# A nanobody against UPF0212 protein FQU85_11945

The target is UPF0212 protein FQU85_11945 from Halobacteria.

Target sequence: MDRRVVLEAAVPVYDVDTADEAVRIAIAKTGDSLNPDLNYVDIGPATRECPNCGEPENAAFVAADEGLVALELELTVYNVERDEHAARIARSELGRHLADVPLAVLDVADA

Starting nanobody, numbered sequentially along the chain: QVQLVESGGGLVQPGRSLRLSCAASGYPIEYLSAAWYRQAPGKQRELVASILRGDEADYADSVKGRFTISRDNGKNTVYLQMNSLKPEDTAVYYCNVGQGRYWGQGTQVTVSS

Predicted structure:
């Protein structure tokens, strides 16, 4: 059975002034790190909600010329029997390419 | 939030061509996969063509050699070139970006004499 896995990656960026700059740098940096081996992995915007109002908010936090950007990475893991196996495979593949980037599995669903 | 608007559908005669467009906003699509699906009345939605972040494309057997998926990252737009259209291609065509995450509202393609 094929499984769709979504992970959040917390990507640090440096020497940035704005959240928009941080996001642009983070997606480009992540794309470079995944290419060419993981060119089937989608690099998407993270969905974050304001804790006070529940409305969507910026995926980046910038302070003191540094940023931390939440990205959502999505891939299909083929021929797995259990969700936890799909999550483990996905984390391992991405972790080999994204050194020092915290990864958290957000969702596993049938592909 | 990514939003998708399809266009380019219409009524055409068999053997003719149409080009569907899917204009995206809110995120650069060059970092996402994209796909076209279609759904005929009374049938389940089916995958027609997909394109990976790295531009590798794949097609349903029924459309191979006739349809071409592509994108223009500068215009943030995904395309489906549909040649040699057949009545069997009649359906609502949906743009999908991000492996099922974002969907357009669909554009009707009708192939009839």
């Amino acid at each position: 059975m094929d499984r769709r896995v979504v992970l959040e990656a917390a990507v640090p960026v440096y020497d940035v002034d704005t959240a928009d700059e941080a996001v642009r740098i983070a997606i480009a940096k992540t794309g470079d790190s995944l290419n060419p081996d993981l060119n089937y992995v989608d690099i998407g915007p993270a969905t974050r909600e304001c804790p006070n109002c529940g409305e969507p908010e910026n995926a980046a936090f910038v302070a003191a010329d540094e940023g931390l950007v939440a990205l959502e990475l999505e891939l299909t893991v083929y021929n797995v029997e259990r969700d936890e196996h799909a999550a483990r495979i996905a984390r391992s593949e991405l972790g080999r390419h994204l050194a020092d980037v915290p990864l958290a599995v957000l969702d596993v669903a049938d592909a | 939030q990514v939003q998708l608007v399809e266009s380019g559908g219409g009524l055409v005669q068999p053997g003719r061509s149409l080009r569907l467009s899917c204009a995206a906003s809110g995120y650069p699509i060059e970092y996402l996969s994209a796909a076209w699906y279609r759904q005929a009345p009374g049938k389940q939605r089916e995958l027609v063509a997909s394109i990976l972040r790295g531009d590798e494309a794949d097609y349903a057997d029924s459309v191979k050699g006739r349809f071409t998926i592509s994108r223009d990252n500068g215009k943030n737009t995904v395309y489906l070139q549909m040649n040699s259209l057949k009545p069997e291609d009649t359906a609502v065509y949906y743009c999908n970006v991000g492996q099922g995450r974002y969907w357009g509202q669909g554009t009707q393609v009708t192939v009839s004499s």

Every structure and outcome here is a computed prediction, and no binding has been measured.

## CDR1 and the target strand around Asp42

Problem: Binder Leu32, in CDR1, rests against target Asp42. What does L32V do?

Solution: Predicted affinity decreases sharply, so the starting design remains the parent. The variant cannot be placed reliably on the target. Valine is shorter and branches nearer the backbone, so leucine's reach or shape may matter.

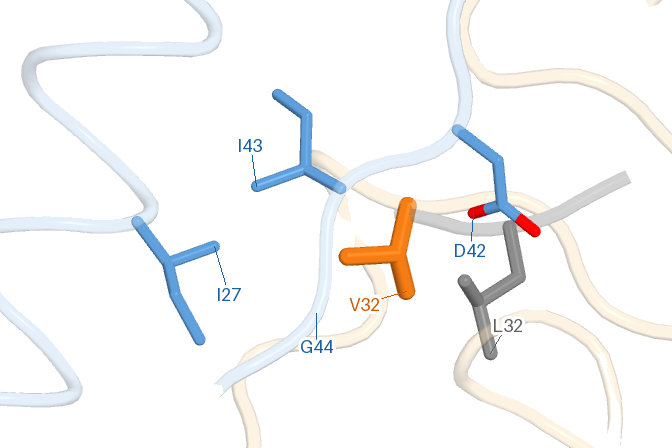
L32V near target Asp42 and Ile43, with the old side chain gray, the new one orange and target residues blue. Dashes in these pictures mark polar contacts in a single prediction; the text follows the consensus of the predictions, so the two can differ.

Problem: Binder Tyr27 lies against target Ile27 and Ile43 to Pro45, hydrogen-bonding to the Ile43 backbone. Binder Ser33 hydrogen-bonds to target Asp42, and binder Arg53, in CDR2, to target Asn35 and the Leu38 and Val41 backbones. How does Y27F+S33V+R53Q fare?

Solution: It scores far below the parent, with no dependable pose. Losing both hydroxyls and arginine's guanidinium group probably weakens the hydrogen bonding, though no single mutation can be blamed.

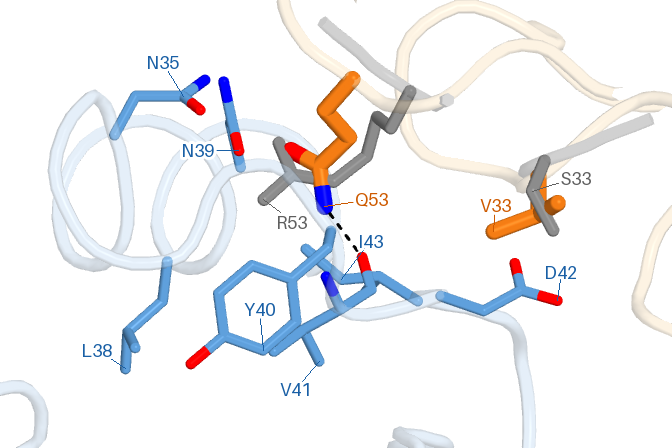
R53Q and S33V beside target Asn35 and Leu38 to Ile43.

Problem: Y27E+L32Y+G54Y changes the binder's ring on target Ile43, its leucine on target Asp42 and a glycine that grazes target Asn39. What follows?

Solution: The modelled interface deteriorates severely and its geometry becomes uncertain. Glutamate brings charge to a largely nonpolar patch, and either new tyrosine could cause crowding, but these effects cannot be separated.

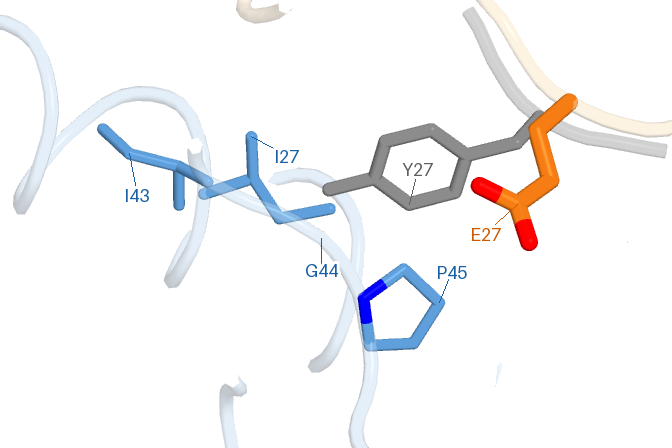
Y27E beside target Ile27, Ile43, Gly44 and Pro45.

Problem: What if L32T puts a small polar side chain in place of the binder leucine touching target Asp42?

Solution: The mutation is predicted to be damaging, though less so than valine. No clear pose emerges. A hydroxyl could in principle bond to aspartate, but it apparently cannot make up for leucine's shape.

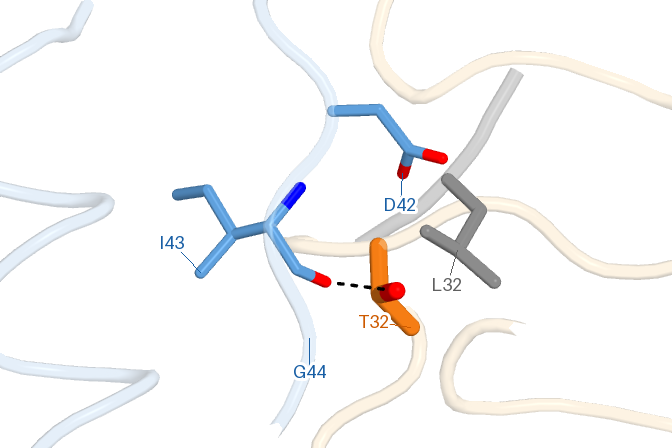
L32T near target Asp42, Ile43 and Gly44.

## CDR2, CDR3 and the target loop around Tyr40

Problem: Binder Leu52, in CDR2, leans on target Tyr40. What happens with L52F?

Solution: Predicted affinity decreases, and the binder's placement is unresolved. Aromatic rings can stack, but this spot may lack the room or angle for phenylalanine.

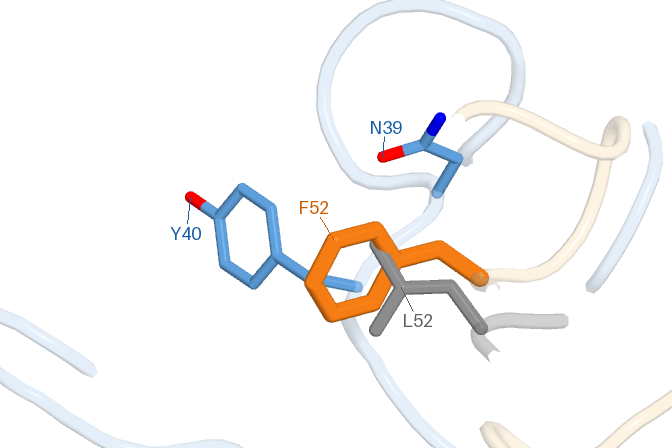
L52F next to target Asn39 and Tyr40.

Problem: Binder Tyr31 touches target Ile27, Ala28 and Ile43, sharing a backbone hydrogen bond with the last. Binder Ser33 bonds to target Asp42, and binder Leu52 meets target Tyr40. How does Y31L+S33T+L52I compare?

Solution: The modelled interface improves, and this variant becomes the parent. Binder Leu31 gives up target Ala28 but retains the other contacts. Binder Thr33 preserves the bonds to target Asp42, while binder Ile52 touches target Asn39 as well as Tyr40. The gain may reflect a closer fit with hydrogen bonds intact, and the credit belongs to the set.

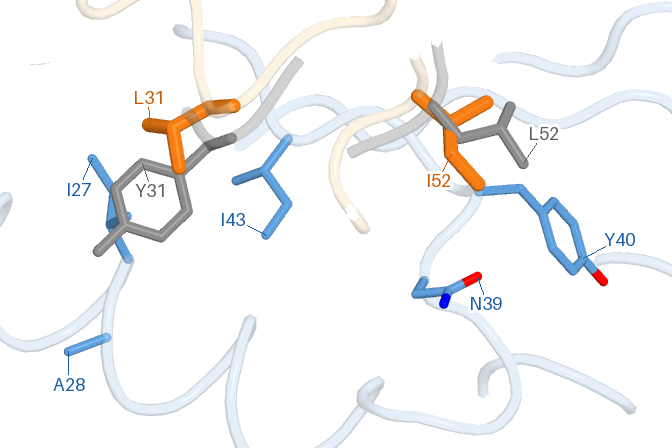
Y31L and L52I with target Ile27, Ala28, Asn39, Tyr40 and Ile43.

Problem: Binder Gln99, in CDR3, hydrogen-bonds to target Asp42 and lies against Glu74. What is the effect of Q99H?

Solution: It is predicted to destabilize the complex greatly, leaving no trustworthy pose. Histidine is stiffer than glutamine and mostly uncharged, so it may struggle to engage these acids.

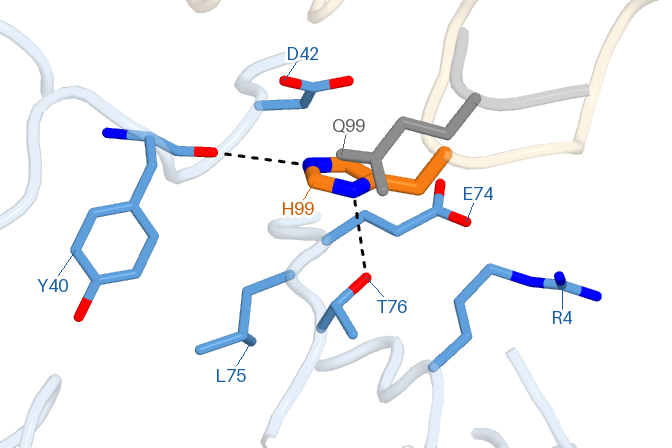
Q99H near target Tyr40, Asp42 and Glu74.

Problem: Besides bonding to target Asn35, Leu38 and Val41, binder Arg53 touches target Asn39 and Ile43. What does R53L do?

Solution: Predicted affinity decreases steeply, and the docking is uncertain. Leucine's side chain cannot donate hydrogen bonds, which probably leaves the target loop without an anchor.

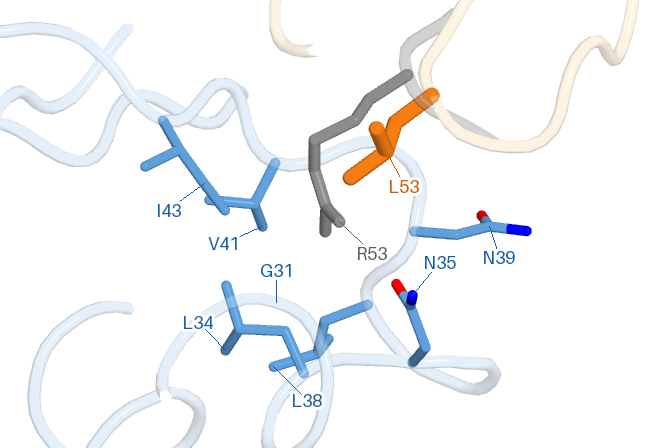
R53L, laid onto the parent's pose, among target Asn35, Leu38, Asn39, Val41 and Ile43.

Problem: How does Q99R affect the site where binder Gln99 meets target Asp42 and Glu74?

Solution: The variant scores above the parent and replaces it. Binder Arg99 forms a salt bridge with target Asp42, hydrogen-bonds to the Tyr40 backbone and stays against Glu74. A long, flexible, positive side chain seems to suit this acidic patch in a way histidine does not.

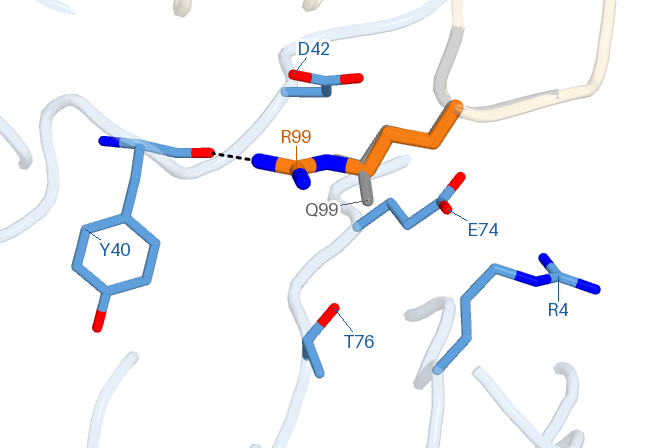
Q99R with target Tyr40, Asp42 and Glu74.

## The target surface around Ile27 and Ile43

Problem: Binder Tyr27 covers target Ile43 to Pro45, binder Gly54 now shares a backbone hydrogen bond with target Asn39, and binder Arg101, in CDR3, forms a salt bridge with target Glu72. What comes of Y27R+G54S+R101D?

Solution: The combination is predicted to be very damaging, and no convincing arrangement is found. Aspartate may repel target Glu72, and arginine may suit the nonpolar patch poorly. Each mutation's share is unknown.

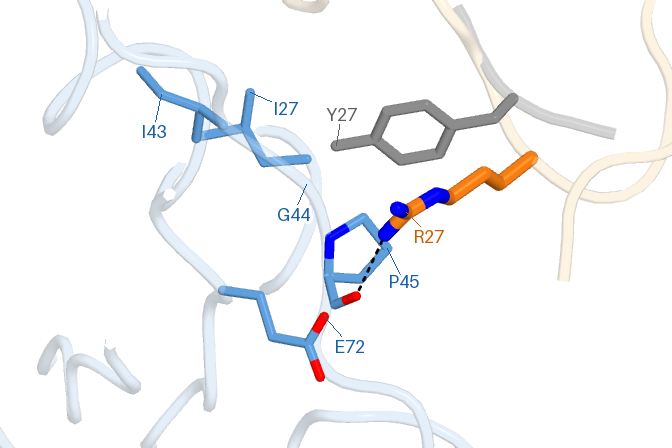
Y27R with target Ile27, Ile43 to Pro45 and Glu72.

Problem: Binder Leu31 contacts target Ile27 and Ile43, binder Leu32 meets target Asp42, and binder Gly54 bonds to target Asn39. What does L31Y+L32S+G54N do?

Solution: The modelled interface deteriorates greatly, and the binder shifts. Its Tyr31 leaves target Ile43 for the helix around Ile27 and hydrogen-bonds to target Asp32. Its Ser32 only brushes target Asp42, while its Asn54 keeps the backbone bond. New bonds form elsewhere, but binder Tyr27, Arg99 and Arg101 lose their links to target Ile43, Tyr40 and Glu72, respectively. Since the starting design holds its pose with Tyr31, the other mutations probably contribute.

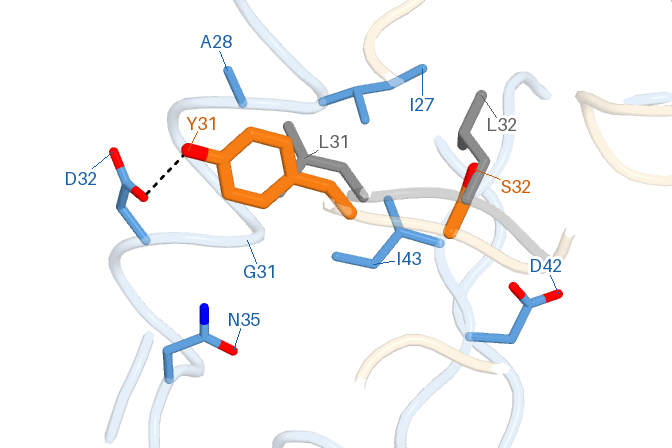
L31Y and L32S near target Ile27, Asp32, Asp42 and Ile43, with the parent laid onto the new pose.

Problem: Binder Tyr27 and Leu31 both contact target Ile43, and binder Arg99 pairs with target Asp42. How does Y27W+L31V+R99T fare?

Solution: It scores far below the parent and has no well-defined pose. Threonine is short and cannot form the salt bridge, a plausible cost, although this variant alone cannot identify the cause.

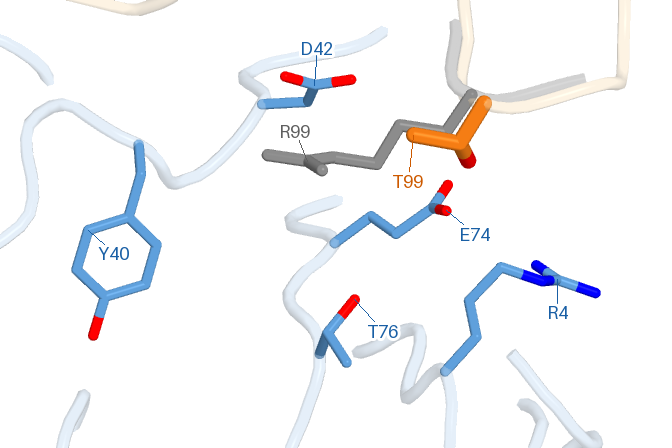
R99T, laid onto the parent's pose, near target Tyr40, Asp42 and Glu74.

Problem: Binder Tyr27 lies across target Ile43, Gly44 and Pro45 and bonds to the Ile43 backbone. What does Y27W do by itself?

Solution: Predicted affinity increases, making this the new parent. Binder Trp27 keeps those contacts and also reaches target Val23, Ile27 and Leu71. Its larger ring probably fills the hydrophobic patch better while still offering a hydrogen-bond donor. The previous variant's drop therefore points to L31V, R99T or the combination.

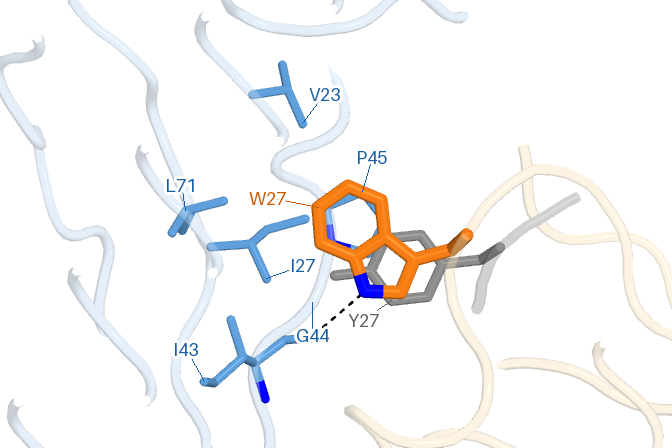
Y27W against target Val23, Ile27, Ile43 to Pro45 and Leu71.

Problem: Binder Leu31 bonds to the target Ile43 backbone, binder Thr33 to target Asp42, and binder Arg53 to the target loop from Asn35 to Val41. What happens with L31P+T33A+R53D?

Solution: Together they are predicted to destabilize the complex severely, and the binding mode is unclear. Proline lacks a backbone NH, alanine has no hydroxyl, and aspartate cannot donate to backbone carbonyls. Any of these could contribute.

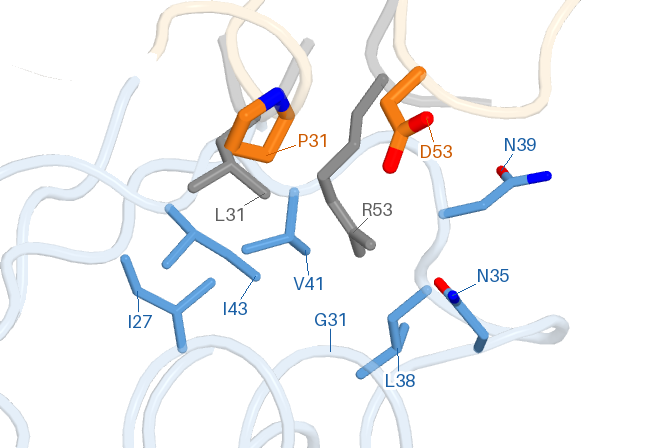
R53D and L31P, laid onto the parent's pose, with target Ile27, Asn35, Leu38, Val41 and Ile43.

## Target Glu72, Asp42 and Asn39

Problem: Binder Arg101 makes a salt bridge with target Glu72. What is the effect of R101S?

Solution: Predicted affinity decreases dramatically, with no reliable placement. Serine has neither arginine's charge nor its reach, which suggests that the salt bridge matters considerably.

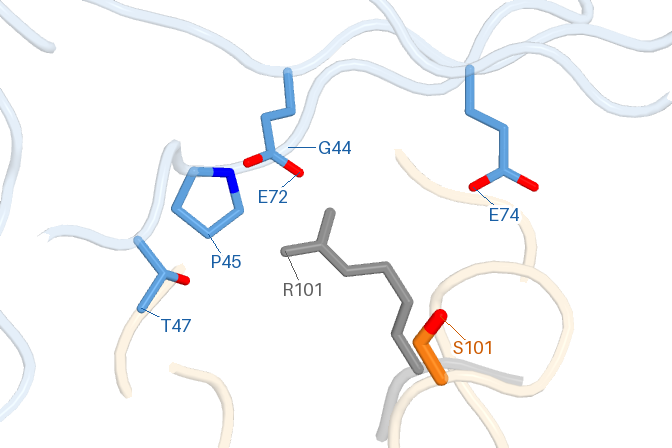
R101S, laid onto the parent's pose, near target Glu72 and Glu74.

Problem: Binder Leu32 still sits against target Asp42. How does L32D compare?

Solution: The variant scores far below the parent, and its pose is in doubt. Neighbouring carboxylates would tend to repel. Yet uncharged valine and threonine also score lower here, so losing leucine's shape is probably part of the cost.

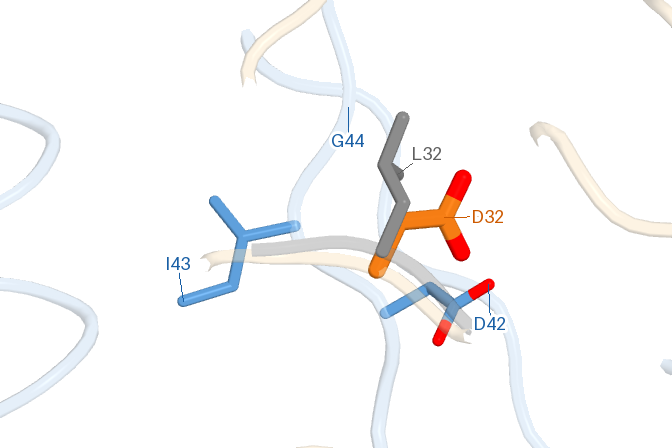
L32D, laid onto the parent's pose, near target Asp42, Ile43 and Gly44.

Problem: Binder Gly54 shares a backbone hydrogen bond with target Asn39. What does G54Q do?

Solution: It is predicted to be highly damaging, so the parent stays. Binder Gln54 hydrogen-bonds to target Asn35 and Asn39 and touches the latter, but the bond between backbones is gone. These contacts do not explain so large a drop. The loop may need glycine's backbone flexibility.

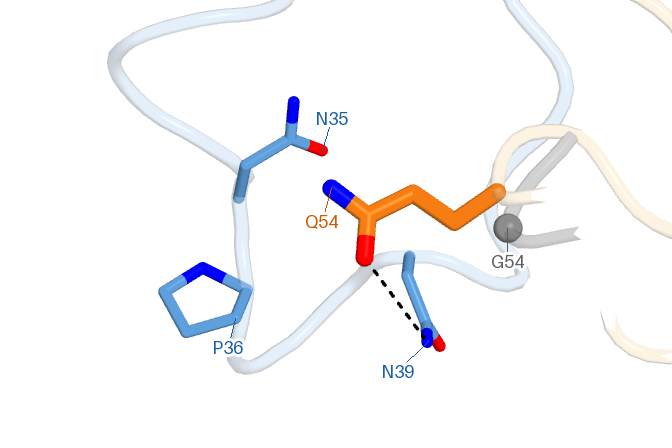
G54Q beside target Asn35, Pro36 and Asn39.

## The whole interface

The best design carries Y27W+Y31L+S33T+L52I+Q99R. It scores far above the starting nanobody, and its interface is predicted with confidence.

Final sequence: QVQLVESGGGLVQPGRSLRLSCAASGWPIELLTAAWYRQAPGKQRELVASIIRGDEADYADSVKGRFTISRDNGKNTVYLQMNSLKPEDTAVYYCNVGRGRYWGQGTQVTVSS

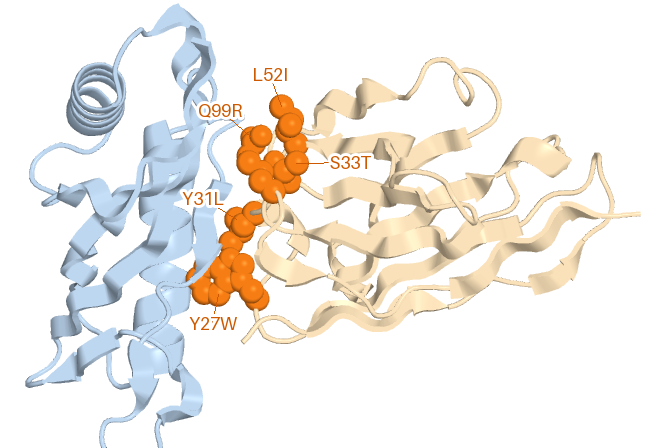
The final complex, with the target pale blue, the binder pale orange and side chains that differ from the start as orange spheres.

On the target's hydrophobic patch of Val23, Ile27, Ile43, Pro45 and Leu71, the predictions favor a large aromatic hydrogen-bond donor at binder position 27, with tryptophan the best tried. For polar contacts they favor binder arginines: Arg53 for the target loop from Asn35 to Val41, Arg99 for target Asp42 and Arg101 for target Glu72.

They also favor keeping binder Leu32 against target Asp42 and binder Gly54 against target Asn39. Binder Leu31, Thr33 and Ile52 are supported as a set, supplying nonpolar contact and a backbone bond at target Ile43, a hydroxyl for Asp42 and an aliphatic partner for Tyr40.

The predictions argue against shortening or neutralizing those arginines, putting an acid beside the target's acids, using β-branched residues at binder position 32, placing phenylalanine at 52 or adding a side chain at 54.